Side-chain preferences of a helical minibinder against an AA1-like domain

A lone loop cysteine, set among tyrosines, is the most distinctive residue of this site on an AA1-like domain-containing protein from Pleosporales. The binder is a 91-residue helical minibinder. All structures and outcomes described here come from computation rather than measurement.

Target sequence: MYLTTAILTTTLLTTLTSATIILGHANYNDGHKDTAVWIQGQDACAYTYMGHDSPCAYNGGNFVASNTFHYRIVNCDNGQPFTLQNEDGSKNAEAVLNPIDDLVHCPGGYTMGQTWVF

Starting binder sequence: DIYDRYKRRAKIIVDQKLEKFKRLIEYGEDEEEFEEIFEYFVKNVEKKFEALAERAKEDGNEDVIEELERYKERSFKKAEKIMEKKKKELS

This is the structural model for those sequences.
């Protein structure tokens, strides 16, 4: 009885450690563009806003993903995101260029386009 | 410490959700659209803070939950002010 409750709670929170972070853009009909992150397989339309230029320039690259973990994008010195850091500053992943042609259409008149994957 | 960790995450969430909200409102065209954007903001912030509070409980940091609620409530008030200001500009 209590094992199923504990398993459910632990499984829900700890098994999300393999989340794949997507970096891309929200493209609006009037031509403006937001830098965006979201988790692969989750609702891109609920993207986390990372400014409208380099993701490293917005809030020092810090964001909290939908899995509740805090990450940081760093190493944008040449204008491209390079590294995703965990909350403690350790390296999580390096960005891999992986654009996808199919756009996600969102309520409110914008589309989501993937560019990088961590 | 664990308490400061959750406060920091809450601040990051609020800042990013409010900035996204401001951008959506800035480019919105009418009152009905603003209300839809606001409802979506509230729904998403509620969902994020529910997940954060559940994680805090699992880490044994229930003391932070009142502070998380304050961050959430302040974000709703700020978003409402942004929306009402935009409505006035269009009237």
């Amino acid at each position: 009885m209590y094992l199923t409750t504990a398993i459910l709670t632990t499984t829900l929170l700890t098994t999300l450690t393999s989340a794949t972070i997507i970096l891309g853009h929200a493209n609006y009909n009037d031509g403006h563009k937001d830098t965006a992150v979201w988790i692969q397989g989750q609702d891109a339309c609920a993207y986390t806003y990372m400014g409208h230029d380099s993701p490293c320039a917005y809030n020092g690259g810090n964001f909290v993903a939908s899995n509740t973990f805090h990450y940081r994008i760093v190493n944008c010195d040449n204008g491209q995101p390079f590294t995703l850091q965990n909350e403690d500053g350790s390296k999580n992943a390096e960005a891999v260029l992986n654009p996808i042609d199919d756009l996600v259409h969102c309520p409110g008149g914008y589309t989501m386009g993937q560019t990088w994957v961590f | 410490d664990i308490y400061d960790r959750y406060k920091r995450r809450a601040k990051i969430i609020v800042d990013q959700k409010l900035e996204k909200f401001k951008r959506l409102i800035e480019y919105g065209e009418d009152e009905e659209e603003f209300e839809e954007i606001f409802e979506y903001f509230v729904k998403n912030v509620e969902k994020k803070f529910e997940a954060l509070a559940e994680r805090a409980k699992e880490d044994g940091n229930e003391d932070v939950i009142e502070e998380l609620e304050r961050y959430k409530e302040r974000s709703f008030k700020k978003a409402e002010k942004i929306m009402e200001k935009k409505k006035k500009e269009l009237s």

The binder's first helix lies across target strands and loops, with its second helix alongside. Each round substitutes binder residues in the reference, the best design so far, and the substitutions are kept only where a new reference is named.

Round 1 tests Tyr40Phe in the second helix, where the tyrosine grazes the target's Asp43, Cys45, Ala46 and Tyr110. Predicted affinity is lower. No reliable pose emerges, so the cost of removing the hydroxyl cannot be traced to a contact.

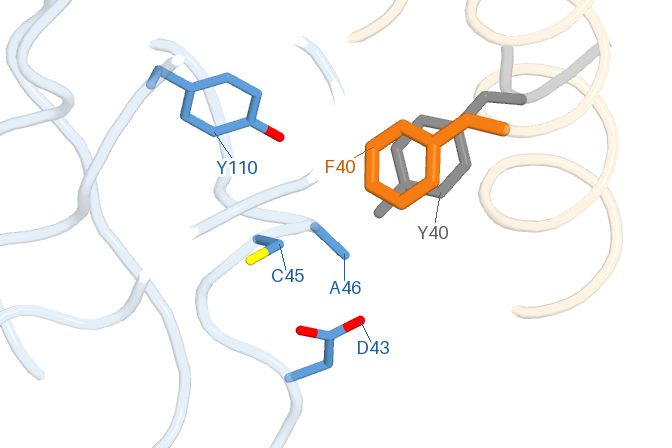
Tyr40Phe near Asp43, Cys45, Ala46 and Tyr110, with the old side chain gray, the new one orange and target residues blue. Throughout, dashed lines are the polar contacts of just the one model drawn; some don't hold up in repeat predictions, and the text doesn't count them.

Round 2 combines Arg23Glu + Tyr27Phe in the first helix. The arginine forms a salt bridge with the target's Asp34 and touches Tyr49 and His52; the tyrosine rests on Asp30 and His32. Predicted affinity is essentially unchanged. Phe27 loses steady contact, and Glu23 hydrogen-bonds to His52 but brings like charge near Asp34. The binder's Lys20 takes over the salt bridge, perhaps compensating.

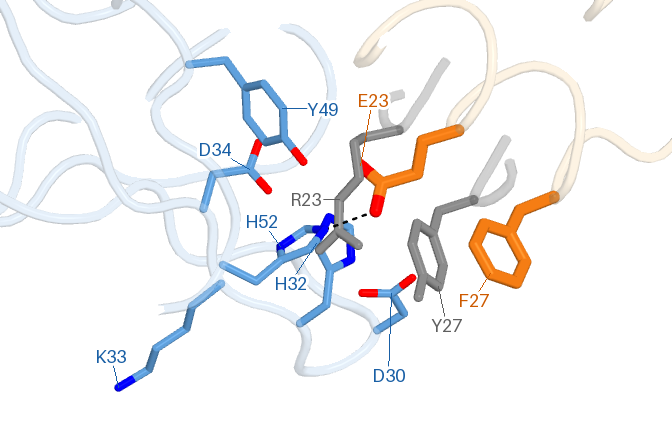
Arg23Glu + Tyr27Phe beside the target's Asp30, His32, Asp34 and His52.

Round 3 introduces Lys20Gln + Tyr40Phe. The first-helix lysine hydrogen-bonds to the target backbone at Cys45 and Tyr47 and packs against Tyr47 and Tyr49, while Tyr40 skims the same loop. The modelled interaction gets much stronger, giving a new reference. Gln20 keeps the Cys45 bond and lies against Ala46 and Tyr47, and Phe40 settles on Cys45 and Ala46. Since Phe40 alone was unfavorable, glutamine probably either supplies the gain or lets the ring fit.

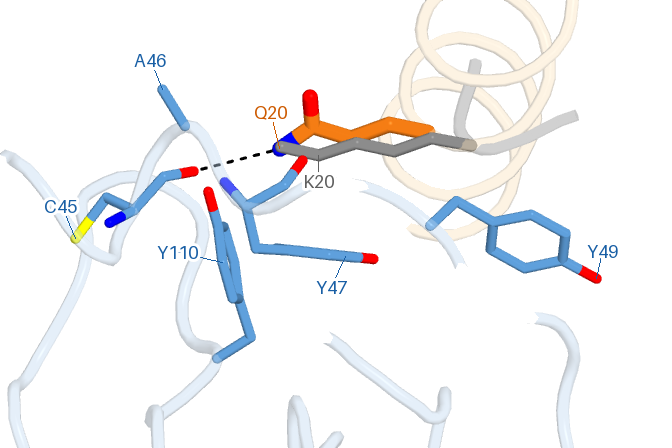
Lys20Gln beside the target's Cys45, Ala46, Tyr47 and Tyr49.

In round 4, Glu19Trp + Ala51Gln replaces a first-helix glutamate touching the target's Tyr49 and a second-helix alanine just reaching Thr68. The predicted effect is strongly negative. The bulky indole may crowd the interface, but no dependable pose is available to assign blame.

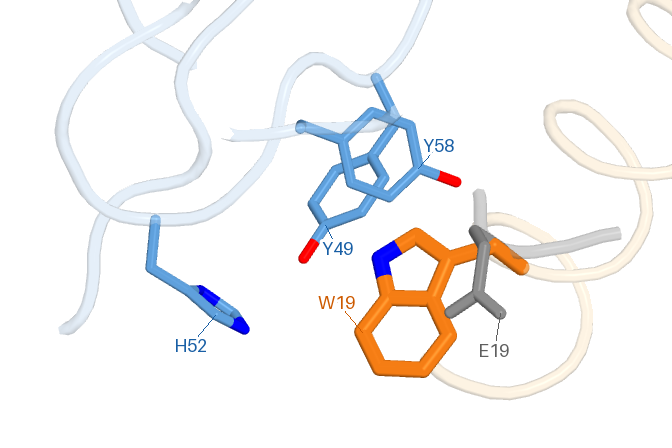
Glu19Trp near the target's Tyr49, His52 and Tyr58.

Round 5 applies Gln20Phe + Phe40Val to the residues holding the target loop from Cys45 to Tyr47. This design is predicted to bind far worse, and its placement is uncertain. Phenylalanine offers no side-chain hydrogen bond and valine has less reach, so either could be responsible.

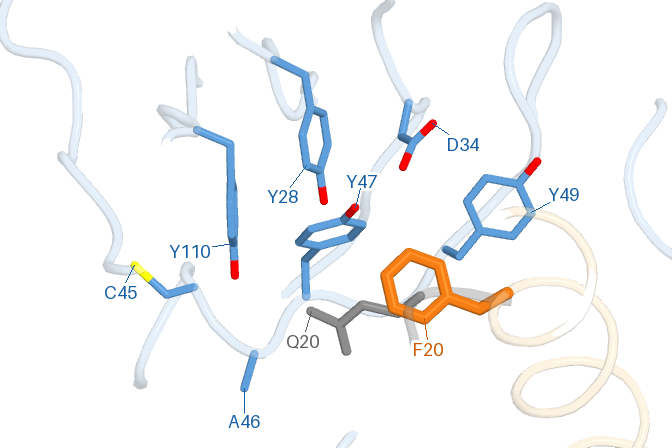
Gln20Phe beside the target's Cys45, Ala46 and Tyr47.

Round 6 makes Leu24His, at a first-helix leucine packed against the target's Tyr28 and Tyr110. The modelled interface deteriorates sharply. Histidine hydrogen-bonds to Tyr28 and Tyr47 but leaves Tyr110, and the binder's Gln20 loses its Cys45 bond. The new polar contacts apparently do not repay the disturbance.

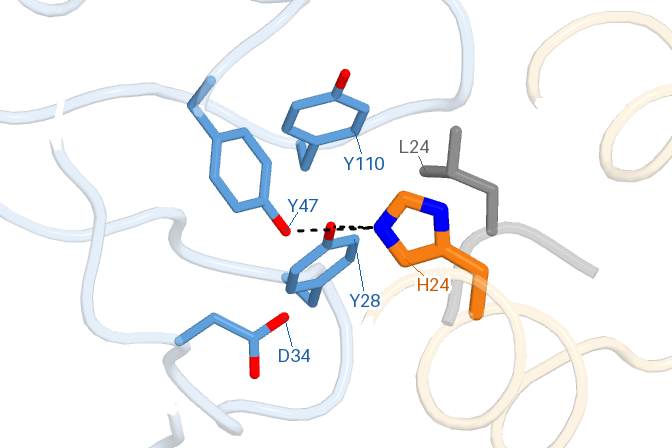
Leu24His among the target's Tyr28, Tyr47 and Tyr110.

Round 7 turns to Gln16Asn in the middle of the first helix. Glutamine lies against the target's Thr48, Tyr58 and Phe63 and hydrogen-bonds to the backbone of Tyr49 and Val64. The modelled interaction gets weaker. Asparagine retains only the Tyr49 bond, suggesting that an amide one methylene shorter cannot span this space.

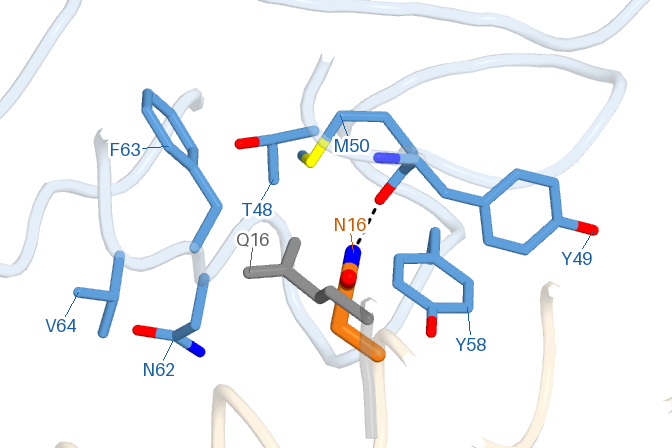
Gln16Asn near the target's Thr48, Tyr49, Tyr58, Phe63 and Val64.

Round 8 pairs Lys17Asn + Gln20Lys, at first-helix residues bonded to the target backbone at Ala46 and Cys45, respectively. Predicted affinity is much lower. Asn17 makes no lasting contact, and Lys20 packs on Tyr47 and Tyr49 without the Cys45 bond. Releasing the loop backbone is a plausible cause, though the substitutions cannot be separated.

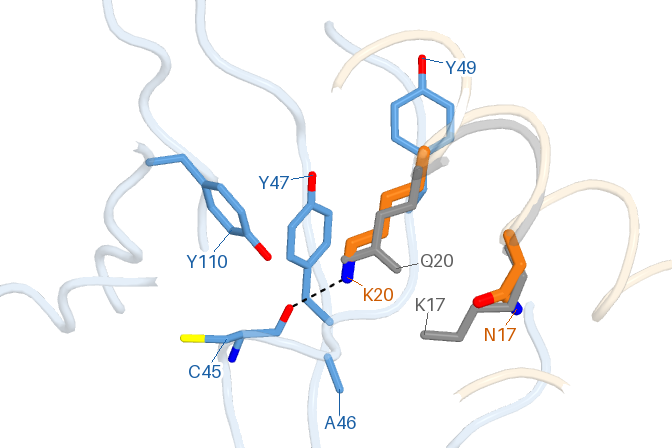
Lys17Asn + Gln20Lys beside the target's Cys45, Ala46, Tyr47 and Tyr49.

With Gln16Asn + Gln20Met, round 9 changes both the glutamine reaching the target's Tyr49 and Val64 and the one bonded to Cys45. The predicted effect is large and negative. Asn16 holds only Tyr49, and Met20 only packs against Tyr47. The loss exceeds that of Gln16Asn alone, implying that methionine cannot stand in for the amide at position 20.

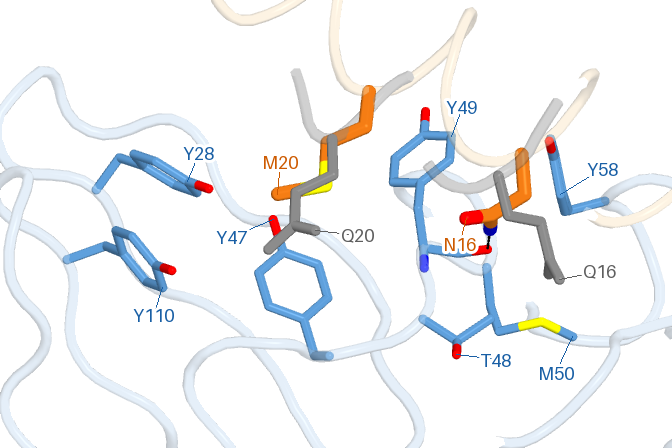
Gln16Asn + Gln20Met near the target's Tyr47, Thr48, Tyr49 and Tyr58.

Round 10 examines Ala51Leu, where alanine scarcely meets the target's Thr68. The modelled interface improves, and this design becomes the reference. Leucine packs against Asn67 and Thr68, and the binder's Arg55 gains a hydrogen bond to the Asn67 backbone. The larger nonpolar side chain probably fills space that alanine left open.

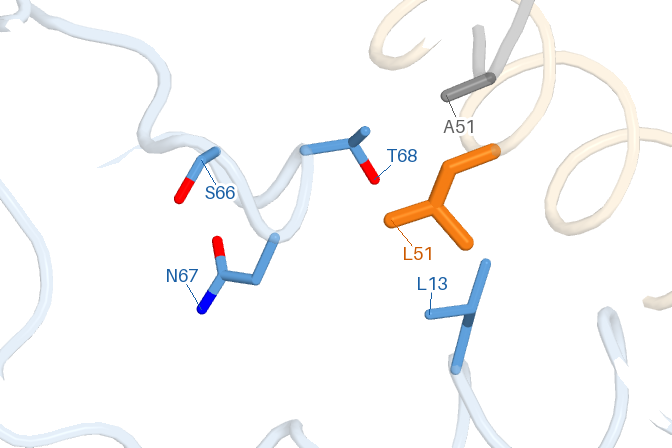
Ala51Leu beside the target's Ser66, Asn67 and Thr68.

Round 11 brings Ile12Met + Lys48Leu. The first-helix isoleucine contacts the target's Phe63, Val64 and His70; the second-helix lysine touches Ser66 and hydrogen-bonds to the Val64 backbone. Predicted affinity is higher, and both substitutions enter the reference. Flexible Met12 extends the packing to Asn62, while Leu48 stays on Ser66 without the hydrogen bond. Better nonpolar coverage may explain the gain, but neither change is tested alone.

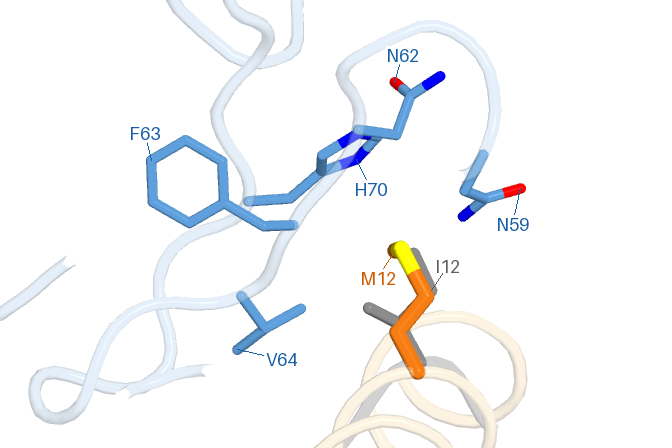
Ile12Met beside the target's Asn62, Phe63, Val64 and His70.

In round 12, Gln16Asn + Leu24His alters the glutamine against the target's Thr48, Tyr58, Phe63 and Val64 and the leucine on Tyr28 and Tyr110. The pair is predicted to bind worse. Asn16 shifts to hydrogen bonds with Tyr49 and Tyr58. His24 bonds to Tyr47 and this time retains Tyr110, which might explain a milder penalty than in round 6, although the reference also differs.

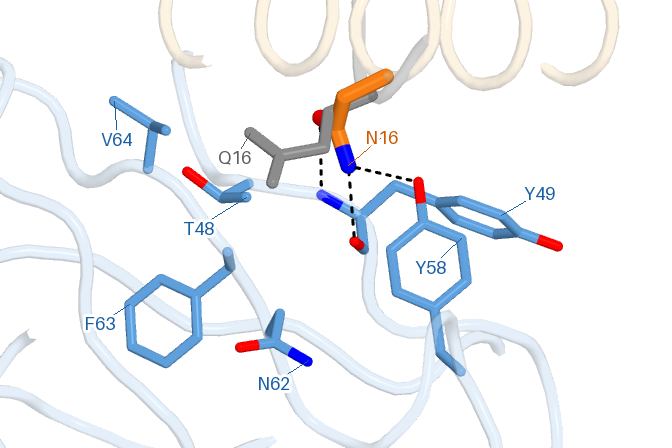
Gln16Asn among the target's Thr48, Tyr49, Tyr58 and Phe63.

Round 13 joins Asp15Glu + Gln16Asn, the first-helix aspartate brushing the target's Tyr58 and the glutamine packing on Thr48, Tyr58 and Phe63. The modelled interaction weakens. Glu15 finds no stable partner, and Asn16 again trades that packing for Tyr49 and Tyr58 bonds. The shortened amide could account for the whole loss.

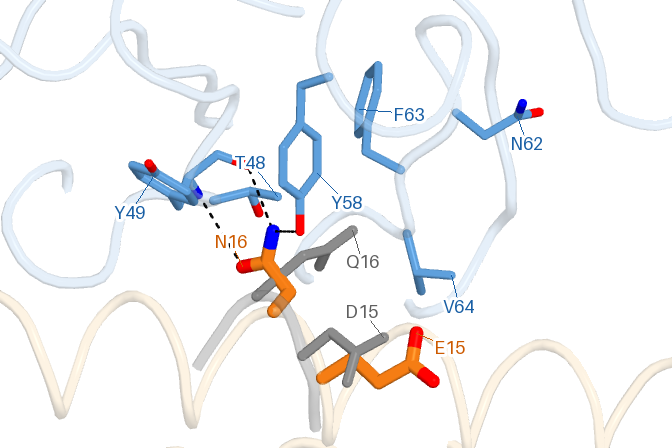
Asp15Glu + Gln16Asn near the target's Tyr49, Tyr58 and Phe63.

Round 14 tests Arg5Met + Asn44Asp. The arginine, early in the first helix, forms a salt bridge with the target's Glu87; the second-helix asparagine hardly touches Ala46. The predicted effect is about neutral. Met5 still rests on Glu87 and Asp44 remains marginal. This salt bridge seems dispensable, perhaps because the binder's Arg9 also pairs with Glu87.

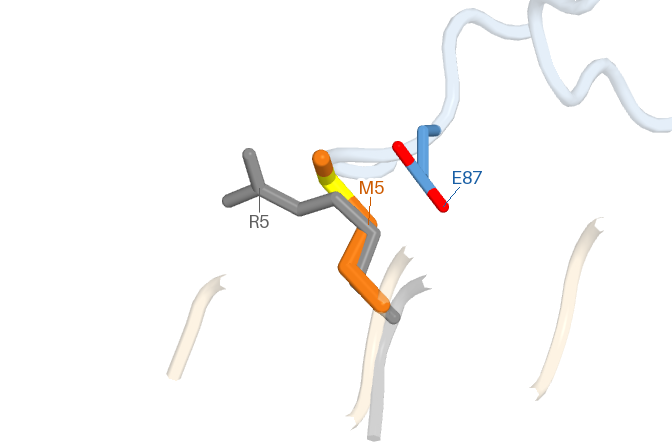
Arg5Met beside the target's Glu87.

Round 15 uses Gln16Leu + Glu33Tyr, replacing the glutamine bonded to the target's Val64 backbone and a second-helix glutamate at the fringe of Gly108. Predicted affinity falls steeply. Leu16 preserves the packing on Thr48, Tyr58 and Phe63 but has no polar tip, and Tyr33 makes no steady contact. Packing alone may be insufficient at position 16, though the tyrosine could share the blame.

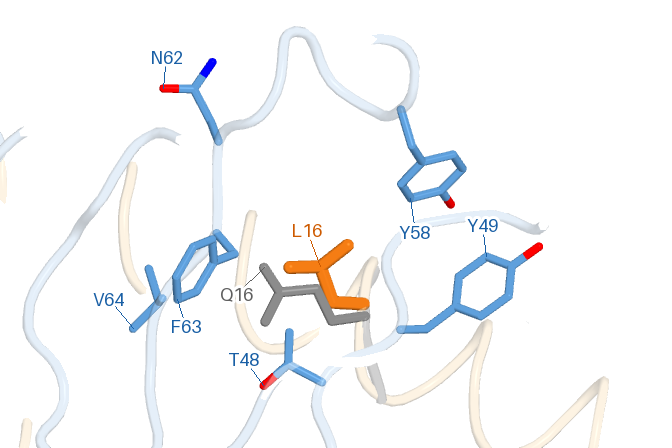
Gln16Leu among the target's Thr48, Tyr58, Phe63 and Val64.

In round 16, Arg5Tyr + Gln16Ser removes the arginine paired with the target's Glu87 and the glutamine spanning Thr48 to Val64. The modelled interface deteriorates. Tyr5 packs on Glu87, while Ser16 only hydrogen-bonds to the Tyr49 backbone. Given round 14, serine's short reach is the likelier cause.

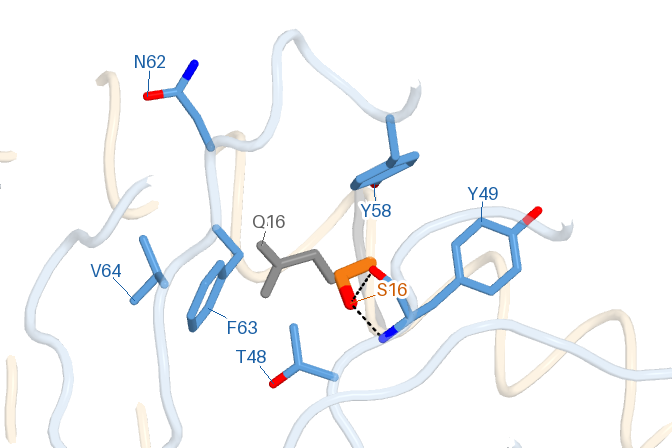
Gln16Ser near the target's Thr48, Tyr49, Phe63 and Val64.

Round 17 combines Gln16Asn + Lys17Phe. The glutamine bonds to the target backbone at Val64, and the lysine at Ala46 and Tyr47. The modelled interaction gets far weaker. Asn16 touches Thr48 and bonds to Tyr58, whereas Phe17 disengages. The drop is larger than for Gln16Asn alone, suggesting that the lysine's bonds matter.

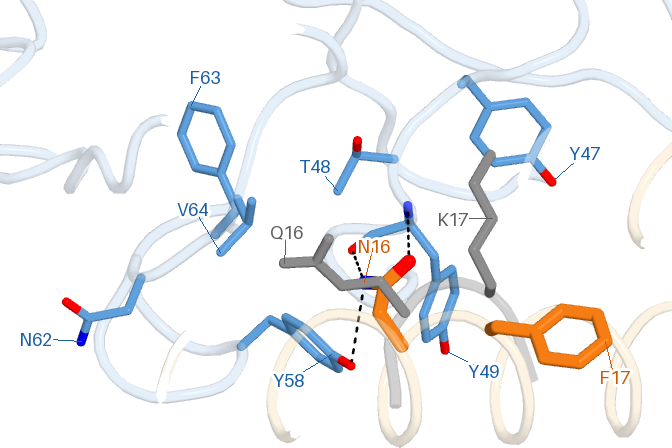
Gln16Asn + Lys17Phe near the target's Tyr47, Thr48 and Tyr58.

Round 18 restores two starting residues through Phe40Tyr + Leu48Lys, where phenylalanine lies on the target's Cys45 and Ala46 and leucine on Ser66. The design is predicted to bind much worse. Lys48 still touches Ser66. Tyr40 hydrogen-bonds to Asp43 and the Ala46 backbone but leaves Cys45, and the binder's Lys17 loses its loop bonds. The hydroxyl may compete for the loop in this background, although the lysine at position 48 may also contribute.

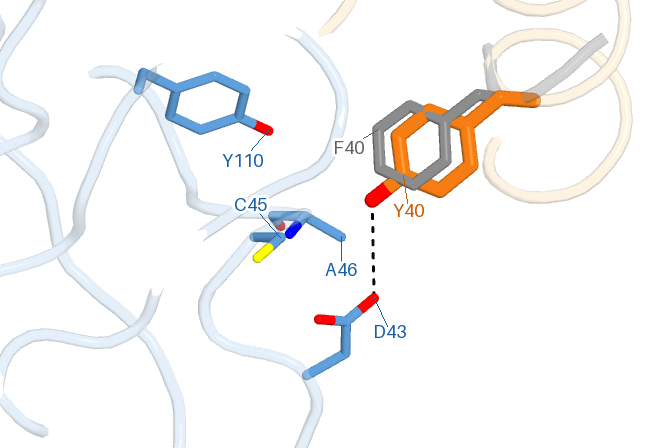
Phe40Tyr beside the target's Asp43, Cys45 and Ala46.

Round 19 makes Met12Val + Leu24Phe. Methionine covers the target's Asn62, Phe63, Val64 and His70, and leucine meets Tyr28 and Tyr110. The predicted effect is strongly negative. Val12 retains only Phe63 and Val64, Phe24 only Tyr28, and the binder's Gln20 loses its Cys45 bond. Too short a side chain at one position or too bulky a ring at the other could be responsible.

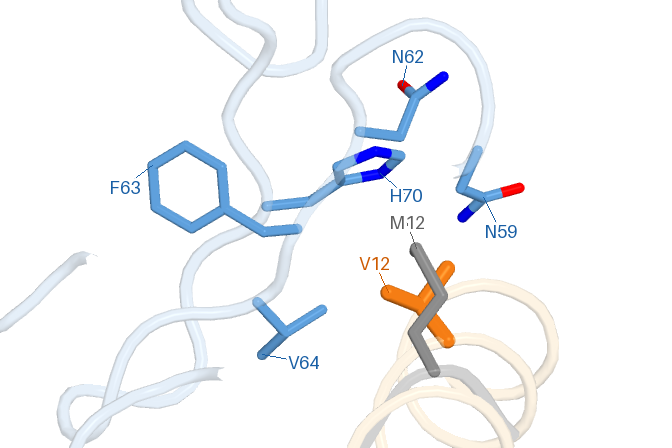
Met12Val near the target's Asn62, Phe63, Val64 and His70.

The best design overall is that of round 11, carrying Ile12Met + Lys20Gln + Tyr40Phe + Lys48Leu + Ala51Leu. It is predicted to bind far better than the starting design, with a confidently modelled interface.

Final binder sequence: DIYDRYKRRAKMIVDQKLEQFKRLIEYGEDEEEFEEIFEFFVKNVEKLFELLAERAKEDGNEDVIEELERYKERSFKKAEKIMEKKKKELS

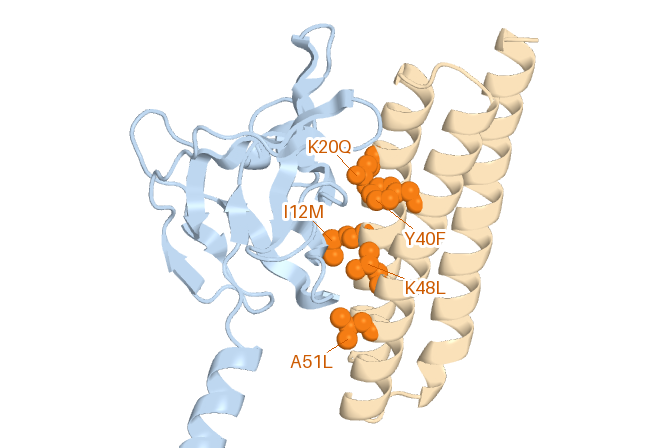
The final complex, with the target pale blue, the binder pale orange and side chains that differ from the start as orange spheres.

The predictions favor long polar side chains that reach the target's backbone from the first helix: Gln16 toward Val64, Lys17 toward Ala46 and Tyr47, and Gln20 toward Cys45. Around these they favor nonpolar packing, with Leu24 on the target's Tyr28 and Tyr110, Leu51 on Asn67 and Thr68, and, when Gln20 is present, Phe40 on Cys45 and Ala46. Met12 over the target's Phe63 and Val64 and Leu48 on Ser66 are supported as a pair. The salt bridges from binder positions 5 and 23 appear more negotiable. The predictions argue against shortening position 16, removing the amide at 16 or 20, replacing Lys17, or putting a ring at 24, although much of that evidence comes from paired substitutions.